User: Which surface does this 65-residue minibinder cover? Its target is an ATP synthase F1 delta/epsilon subunit N-terminal domain-containing protein from Desulfuromonadales.

Target: MKLRIFLPTRILLETEVVSVTATALNGSFGLRPNHIDFVTVLAPGLLSYLPAENDEEKFVAVDRGVLIKQGQEVRVSVRNAVSDAPLTELVEMVEERFAELDEQERQVKTAVARLEADFLRRFMQV

Starting binder: MSEEEQKEYSRKFHQLSALLVMLTDIKEENKKNKKIVEIAEKKIKEVKKMLQKLDGEEMEARAAQ

Predicted complex (target, then binder):
């Protein structure tokens, strides 16, 4: 199963994995190669994976984003993520929230108001 | 897949992802308004399908290489 983590400017991580664990808005979930295909929104939290090359679990601090499981591919889109740090630092980043995460939440809420008006206008006109 | 095609995929992926997050927030923040929830849920379905279609196109492009 192939995991790719996309930042807006680059691919942070691309590796073969046997499993992925992440946090959705309603709780944590696990993925294995035979999991059904789906799309979900991720909450800020830890994403963990087990590399196919070894048994050492790896961790990535991710902010809010989207995960797609499709076939043998797992794709993650987040605005911010941090890897290659001790677990304690990753936990602190998630608990403190990124300063950019708070700004991203404000940007989302501003866009929500605009999008709500656009949705009602478009779909009410039909 | 070329480097330019990868950049276009990533751009579309992040744009659709941001839209899905926004739609989900609209639904949660307006759950008392049945009409808004119904509209948001319909659009959430559409955006999820767009994301799955985008992945299918990328997978076909990689297979052709």
């Amino acid at each position: 199963m192939k995991l790719r983590i996309f930042l807006p400017t680059r691919i942070l991580l691309e590796t073969e994995v046997v499993s992925v664990t992440a946090t959705a808005l309603n709780g944590s979930f696990g993925l294995r190669p035979n999991h059904i295909d789906f799309v979900t929104v991720l909450a800020p939290g830890l994403l963990s994976y087990l590399p196919a090359e070894n048994d050492e679990e790896k961790f990535v601090a991710v902010d809010r984003g989207v995960l797609i499981k499709q076939g043998q591919e797992v794709r993650v889109s987040v605005r911010n993520a941090v890897s290659d740090a001790p677990l304690t630092e990753l936990v602190e980043m998630v608990e403190e929230r990124f300063a950019e995460l708070d700004e991203q939440e404000r940007q989302v809420k501003t866009a929500v108001a605009r999008l709500e008006a656009d949705f009602l206008r478009r779909f009410m006109q039909v | 897949m070329s480097e330019e095609e990868q950049k276009e995929y990533s751009r579309k992926f992040h744009q659709l992802s941001a839209l899905l997050v926004m739609l989900t927030d609209i639904k949660e923040e307006n759950k008392k308004n049945k009409k808004i929830v119904e509209i948001a849920e319909k659009k959430i379905k559409e955006v999820k399908k767009m994301l799955q279609k985008l992945d299918g196109e990328e997978m076909e492009a990689r297979a052709a290489q």

Model: Its two helices cover a face of the target's strands, where hydrophobic F6, V39, V41, V66 and I68 lie among R4, R64 and R75. They also meet the target's C-terminal helical region. All structures and binding outcomes here are computed predictions, not measurements.

User: What does K35M do in the binder?

Model: K35, in helix 2, has no stable target contact. The substitution is predicted to be deleterious. No reliable binding pose emerges, so contacts cannot explain why.

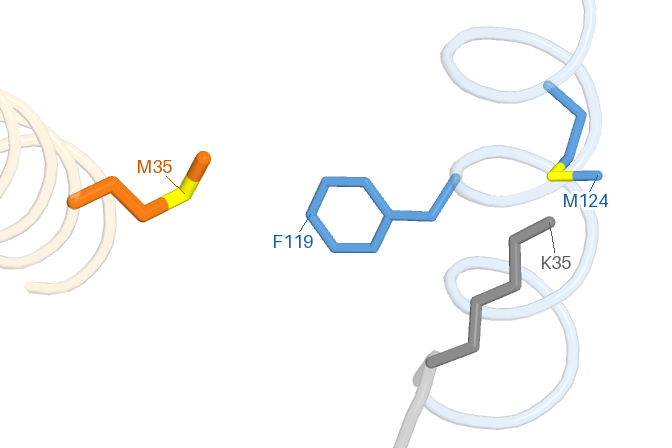
K35M is overlaid on the earlier pose near target F119 and M124, with the old side chain gray, the new one orange and target residues blue. These views use one predicted model apiece and draw its polar contacts as dashes; the discussion ignores those that don't recur across predictions.

User: And K35L?

Model: Replacing the same noncontacting lysine with leucine gives a predicted loss, again without a dependable pose. This position may prefer a polar side chain.

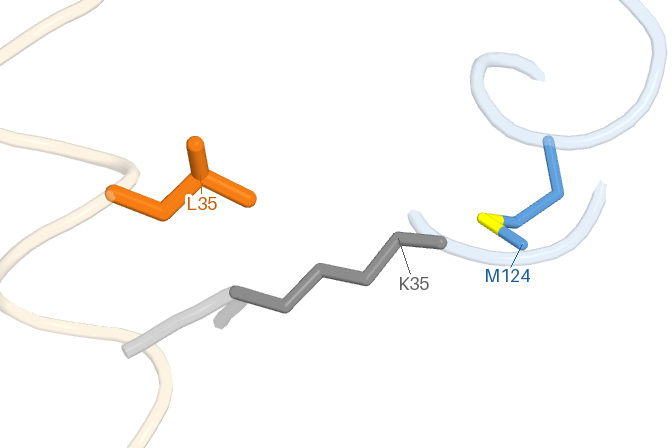
K35L is overlaid on the earlier pose near target M124.

User: What about D55V?

Model: D55, in helix 2, lies against target I68 and forms a salt bridge with R75. This candidate is predicted to bind far better and becomes the best design so far. Valine contacts target I68, Q70 and R75, probably suiting the hydrophobic I68 better than a partly buried charge does. The pose also shifts: binder E29 pairs with target R106, while binder H14 loses its hydrogen bond to the target's F6 backbone.

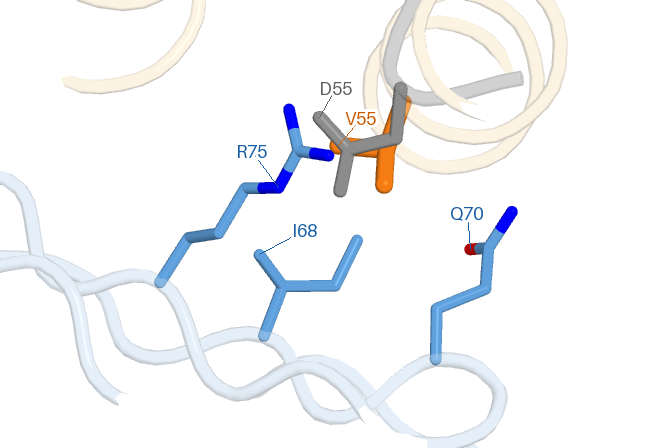
D55V is shown with target I68, Q70 and R75.

User: With V55 kept, how do K35Y and E46L fare together?

Model: Neither original helix 2 residue touches the target consistently. The predicted effect is negative. Neither replacement makes a lasting contact, and although binder M50 gains one with target F123, that does not explain the result.

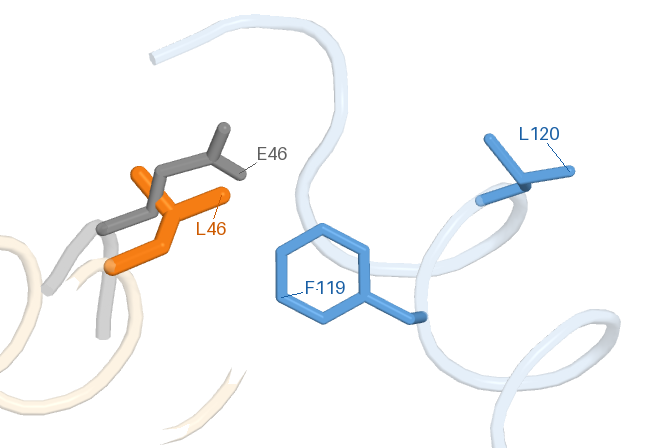
E46L is shown with target F119 and L120.

User: What happens with S17H?

Model: S17, in helix 1, rests against target V66. The predicted loss is large, and the binder cannot be placed with confidence. Histidine may be too bulky for a position so close to the strands.

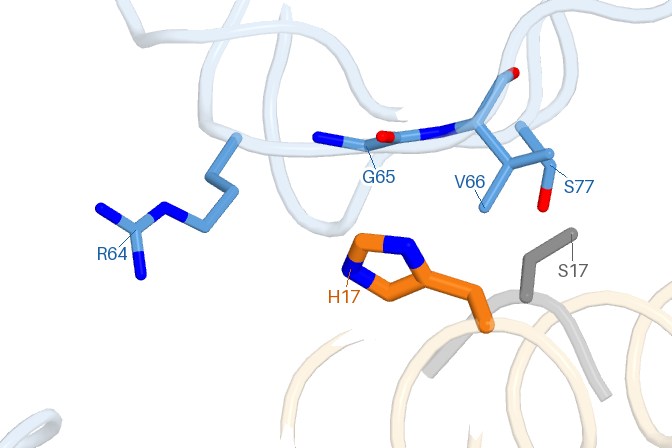
S17H is shown with target R64, G65, V66 and S77.

User: And M59K?

Model: M59, in helix 2, contacts target Q70 and E73. The candidate is predicted to bind worse. Lysine only grazes target E73 and R75, and binder E29 loses its salt bridge, although H14 regains its bond to the target backbone. Methionine's packing may be worth more than a charge here.

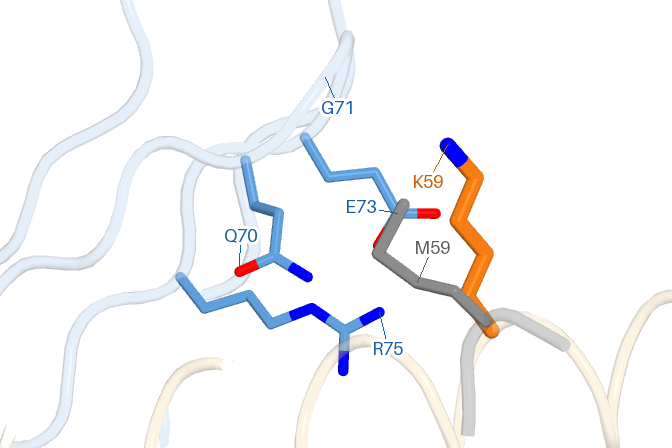
M59K is shown with target Q70, E73 and R75.

User: How does T24G compare?

Model: T24, in helix 1, brushes target L25 and V41. The substitution is predicted to be deleterious. Glycine holds no contact, and binder E29's salt bridge disappears. Glycine's flexibility may loosen the helix.

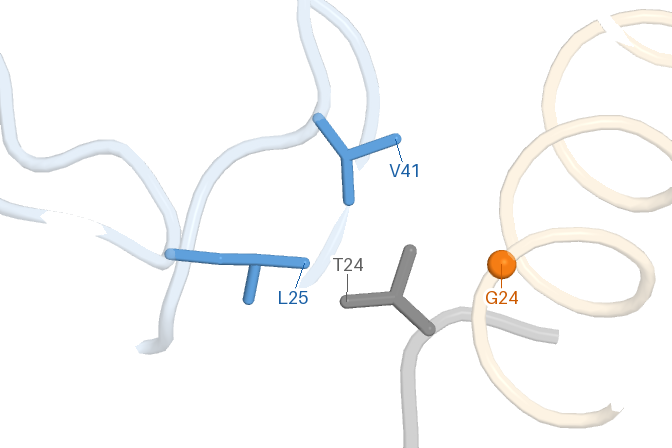
T24G is shown with target L25 and V41.

User: What about F13M?

Model: F13, in helix 1, nestles among target F6, I68, R75, V76 and S77. The predicted effect is negative. Methionine retains only I68 and S77, though binder S17 gains a hydrogen bond to the latter. A broad ring probably fills this site better than a flexible chain.

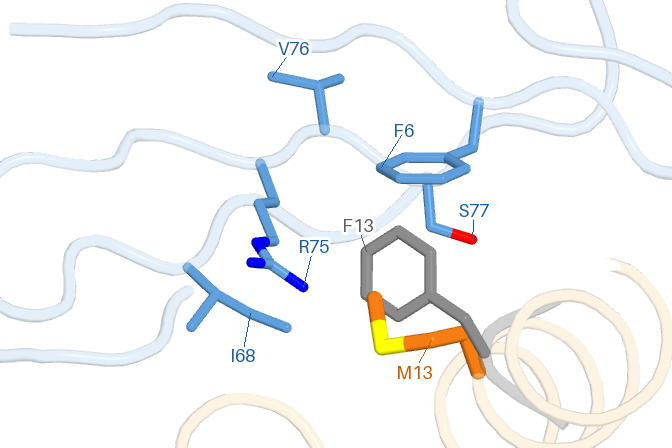
F13M is shown with target F6, I68, R75, V76 and S77.

User: And M50I?

Model: M50, in helix 2, touches target M124. The result is a predicted loss. That contact goes, along with binder E29's salt bridge. The shorter, branched isoleucine may lack the necessary reach.

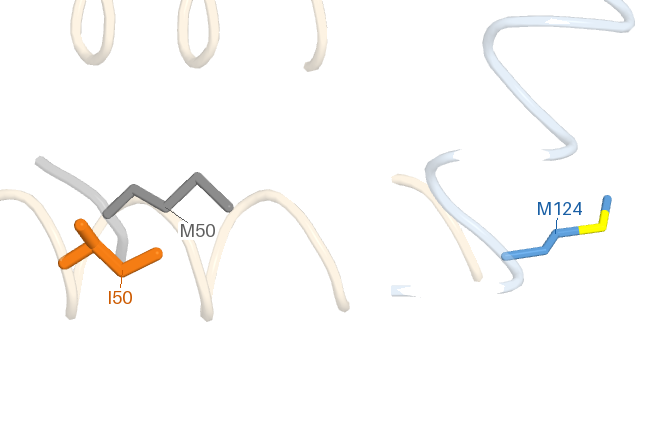
M50I is shown with target M124.

User: What does M59R do?

Model: It replaces the methionine lying against target Q70 and E73, and is predicted to bind worse. Arginine hydrogen-bonds to the Q70 backbone, but binder E29 again loses its salt bridge. Despite new contacts elsewhere, this suggests, as lysine did, that uncharged packing suits position 59.

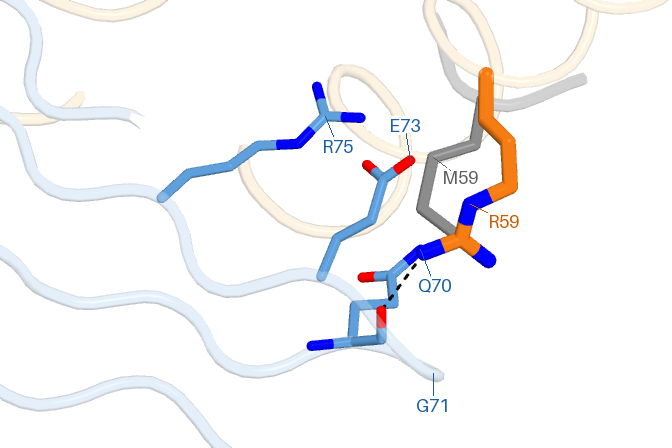
M59R is shown with target Q70, E73 and R75.

User: How about Y9F with K43R?

Model: Y9, in helix 1, touches target F6 and hydrogen-bonds to R75, while K43, in helix 2, has no persistent contact in the current pose. The pair is predicted to be beneficial and joins V55 in the best design so far. F9 lies against target F6 and R75, and R43 reaches target M124. Tyrosine's hydroxyl seems dispensable and arginine's reach may help, but neither substitution can be credited alone.

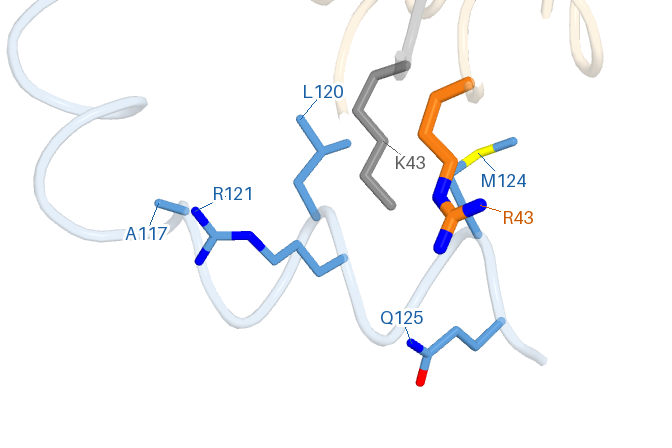
K43R is shown with target L120, R121, M124 and Q125.

User: From there, what about F9L with R43L?

Model: F9 contacts target F6 and R75, and R43 contacts target M124. The predicted effect is strongly negative. L9 loses hold of the target, L43 meets target L120, and the pose shifts, separating binder F13 from target F6, V76 and S77. The ring, the arginine or both may keep the binder seated.

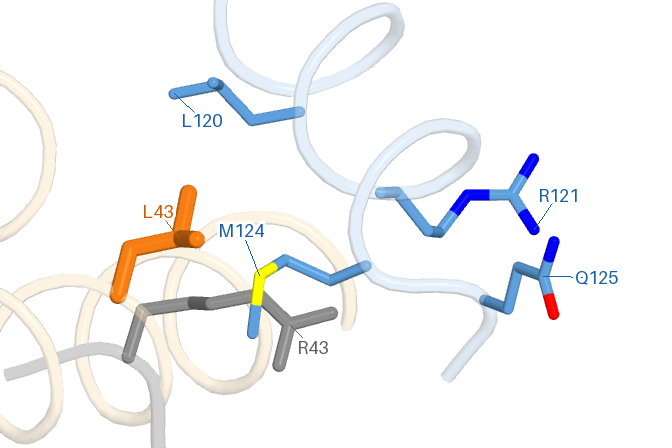
R43L is shown with target L120, R121, M124 and Q125.

User: And R43H with K48Y?

Model: R43 touches target M124, while K48, also in helix 2, rests on target V39 and hydrogen-bonds to its backbone. The candidate is predicted to bind far worse and has no trustworthy pose. Rigid rings may be poor replacements for flexible, positively charged chains, though either substitution could be responsible.

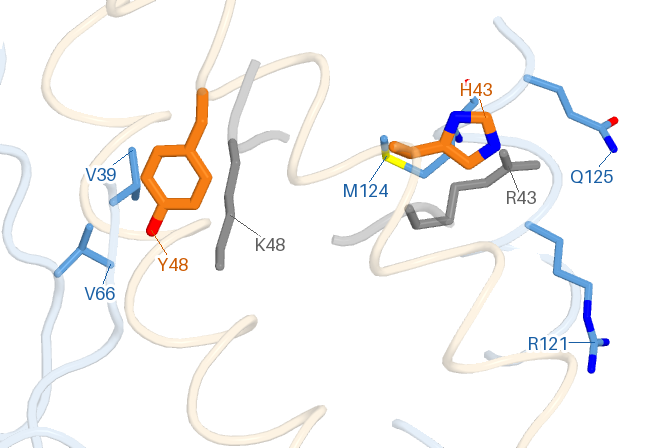
R43H and K48Y are overlaid on the earlier pose near target V39, V66 and M124.

User: What happens with Q52R?

Model: Q52, in helix 2, contacts target V39 and has a backbone hydrogen bond with target Q70. The substitution is predicted to be neutral and is not kept. Arginine preserves both interactions, which probably explains the tolerance.

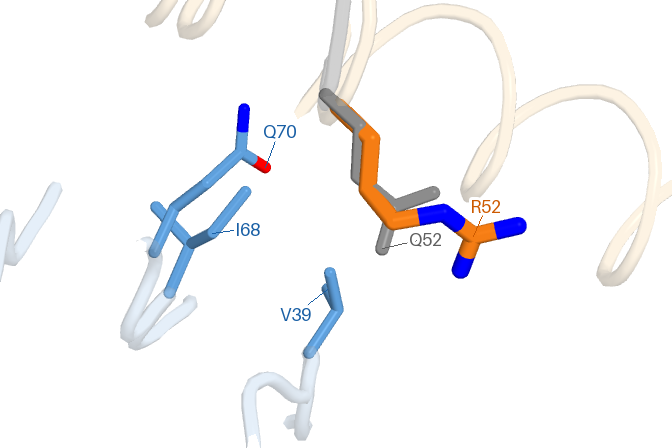
Q52R is shown with target V39, I68 and Q70.

User: How do D25V and E29F fare together?

Model: In helix 1, D25 forms a salt bridge with target R64, and E29 now hydrogen-bonds to target T110. The pair brings a large predicted loss. The pose moves, with V25 meeting target V108 and F29 meeting target E105 and K109. The new packing apparently cannot replace the polar interactions, though the separate effects are unknown.

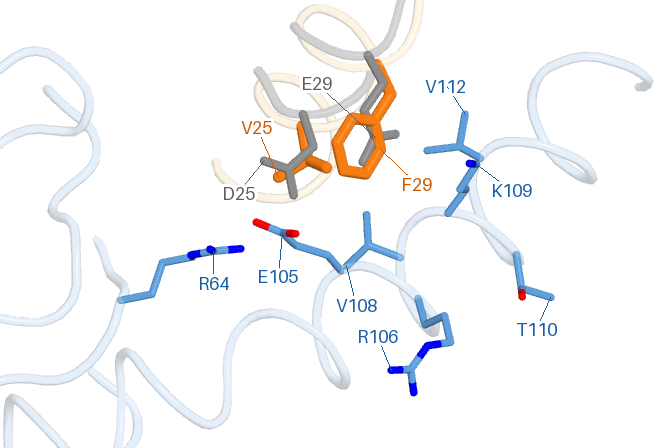
D25V and E29F are shown with target R64, E105, V108, K109 and T110.

User: What about Q52F?

Model: It replaces the glutamine touching target V39 and Q70, and predicted binding is about the same, so Q52 stays. Phenylalanine keeps the backbone bond and spreads across target D37, F38, V39, I68 and Q70, while binder K48 loses its hydrogen bond. These changes may cancel out.

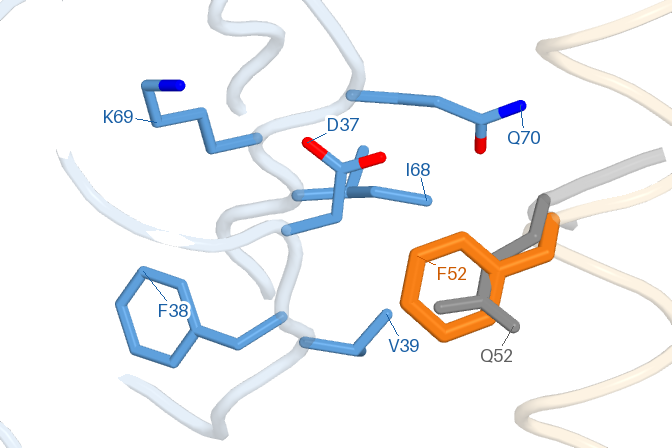
Q52F is shown with target D37, F38, V39, I68 and Q70.

User: And Q52M?

Model: Starting from the same contacts with target V39 and Q70, this substitution is predicted to be strongly deleterious. Methionine touches both, but the backbone bond to Q70 passes to binder G56, and binder K48 loses its hydrogen bond. Both neutral variants keep the bond at position 52, so it may matter, although the size of the loss is hard to explain.

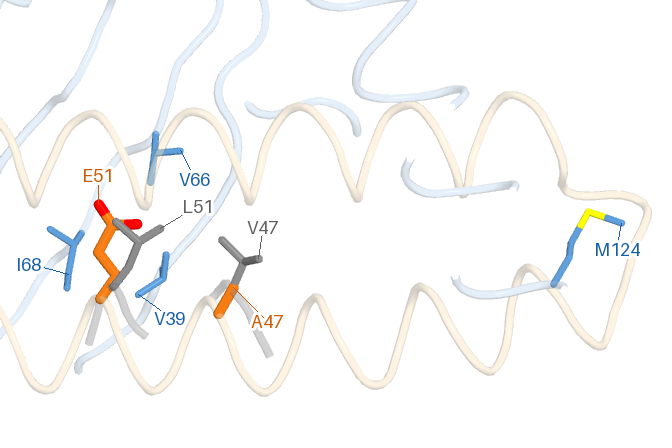
Q52M is shown with target V39, I68 and Q70.

User: What does V47A with L51E do?

Model: In helix 2, V47 has no regular target contact, and L51 lightly touches target V39, V66 and I68. The candidate is predicted to bind far worse, and its placement is uncertain. Glutamate may bring a charge against hydrophobic surface, and alanine may weaken the binder's own packing.

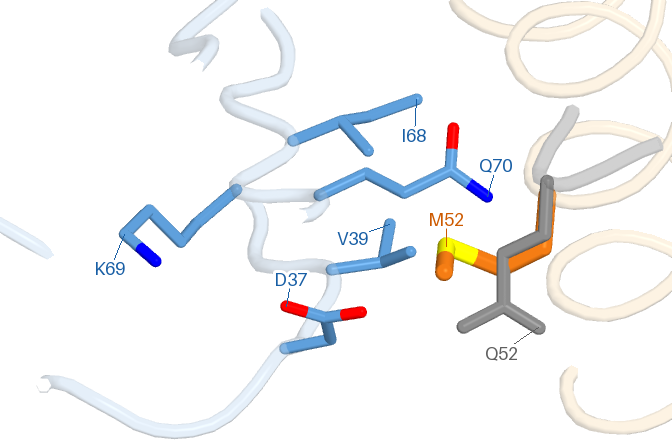
V47A and L51E are shown with target V39, V66, I68 and M124.

User: How about S10I?

Model: S10, in helix 1, only skims target F6. The result is a predicted gain, making this the best design so far. Isoleucine settles against F6, plausibly covering the ring better than a small polar serine. Binder H14 and S17 gain hydrogen bonds to the target's V78 backbone and S77, respectively, and binder L51 meets target I68, although binder F9 leaves target R75.

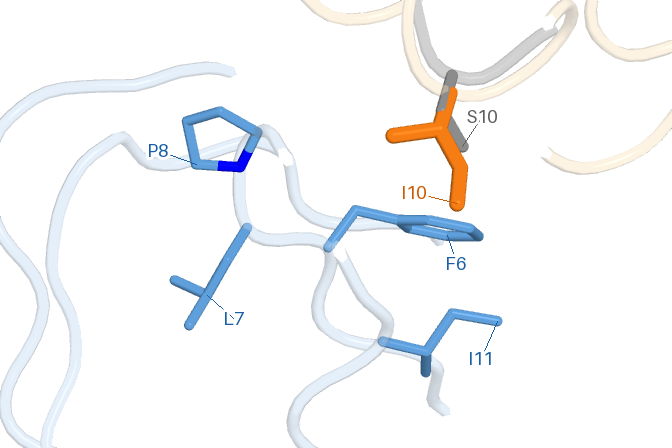
S10I is shown with target F6, L7, P8 and I11.

User: Which design ranks highest overall?

Model: The one carrying Y9F, S10I, K43R and D55V. It is predicted to bind far better than the start, with a confidently modelled interface.

Final binder: MSEEEQKEFIRKFHQLSALLVMLTDIKEENKKNKKIVEIAEKRIKEVKKMLQKLVGEEMEARAAQ

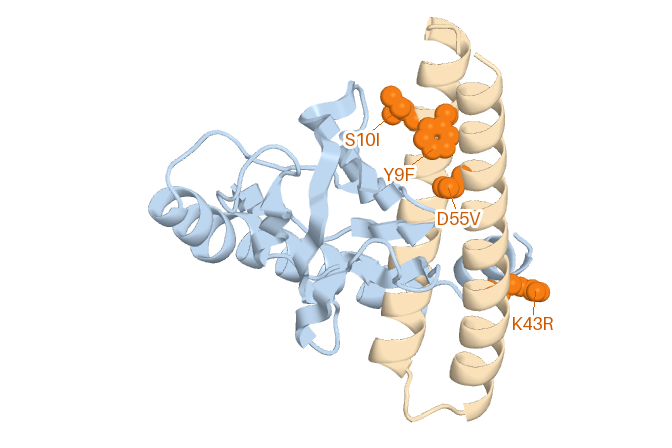
The final complex has the target in pale blue, the binder in pale orange and side chains that differ from the start as orange spheres.

User: What does this target want from a binder?

Model: The predictions favor hydrophobic cover for the strands. That means an aromatic ring at binder position 13, F9 and I10 against target F6, L20 against target V41 and V66, L51 and V55 against target I68, and methionine at 59 beside target Q70. Valine in place of aspartate at 55 gives the clearest predicted gain.

Around that core, the favored design keeps hydrogen bonds from binder H14, a small S17 and K48, salt bridges from D25 and E29 to target R64 and R106, and a long R43 reaching target M124. Binder position 52 accepts glutamine, arginine or phenylalanine.

The predictions disfavor histidine at 17, glycine at 24, isoleucine at 50, methionine at 13 or 52, positive charge at 59 and hydrophobic residues at 35. Less directly, the paired substitutions argue against charge at 51, leucines at 9 and 43, rings at 43 and 48, and trading the acids at 25 and 29 for hydrophobic side chains.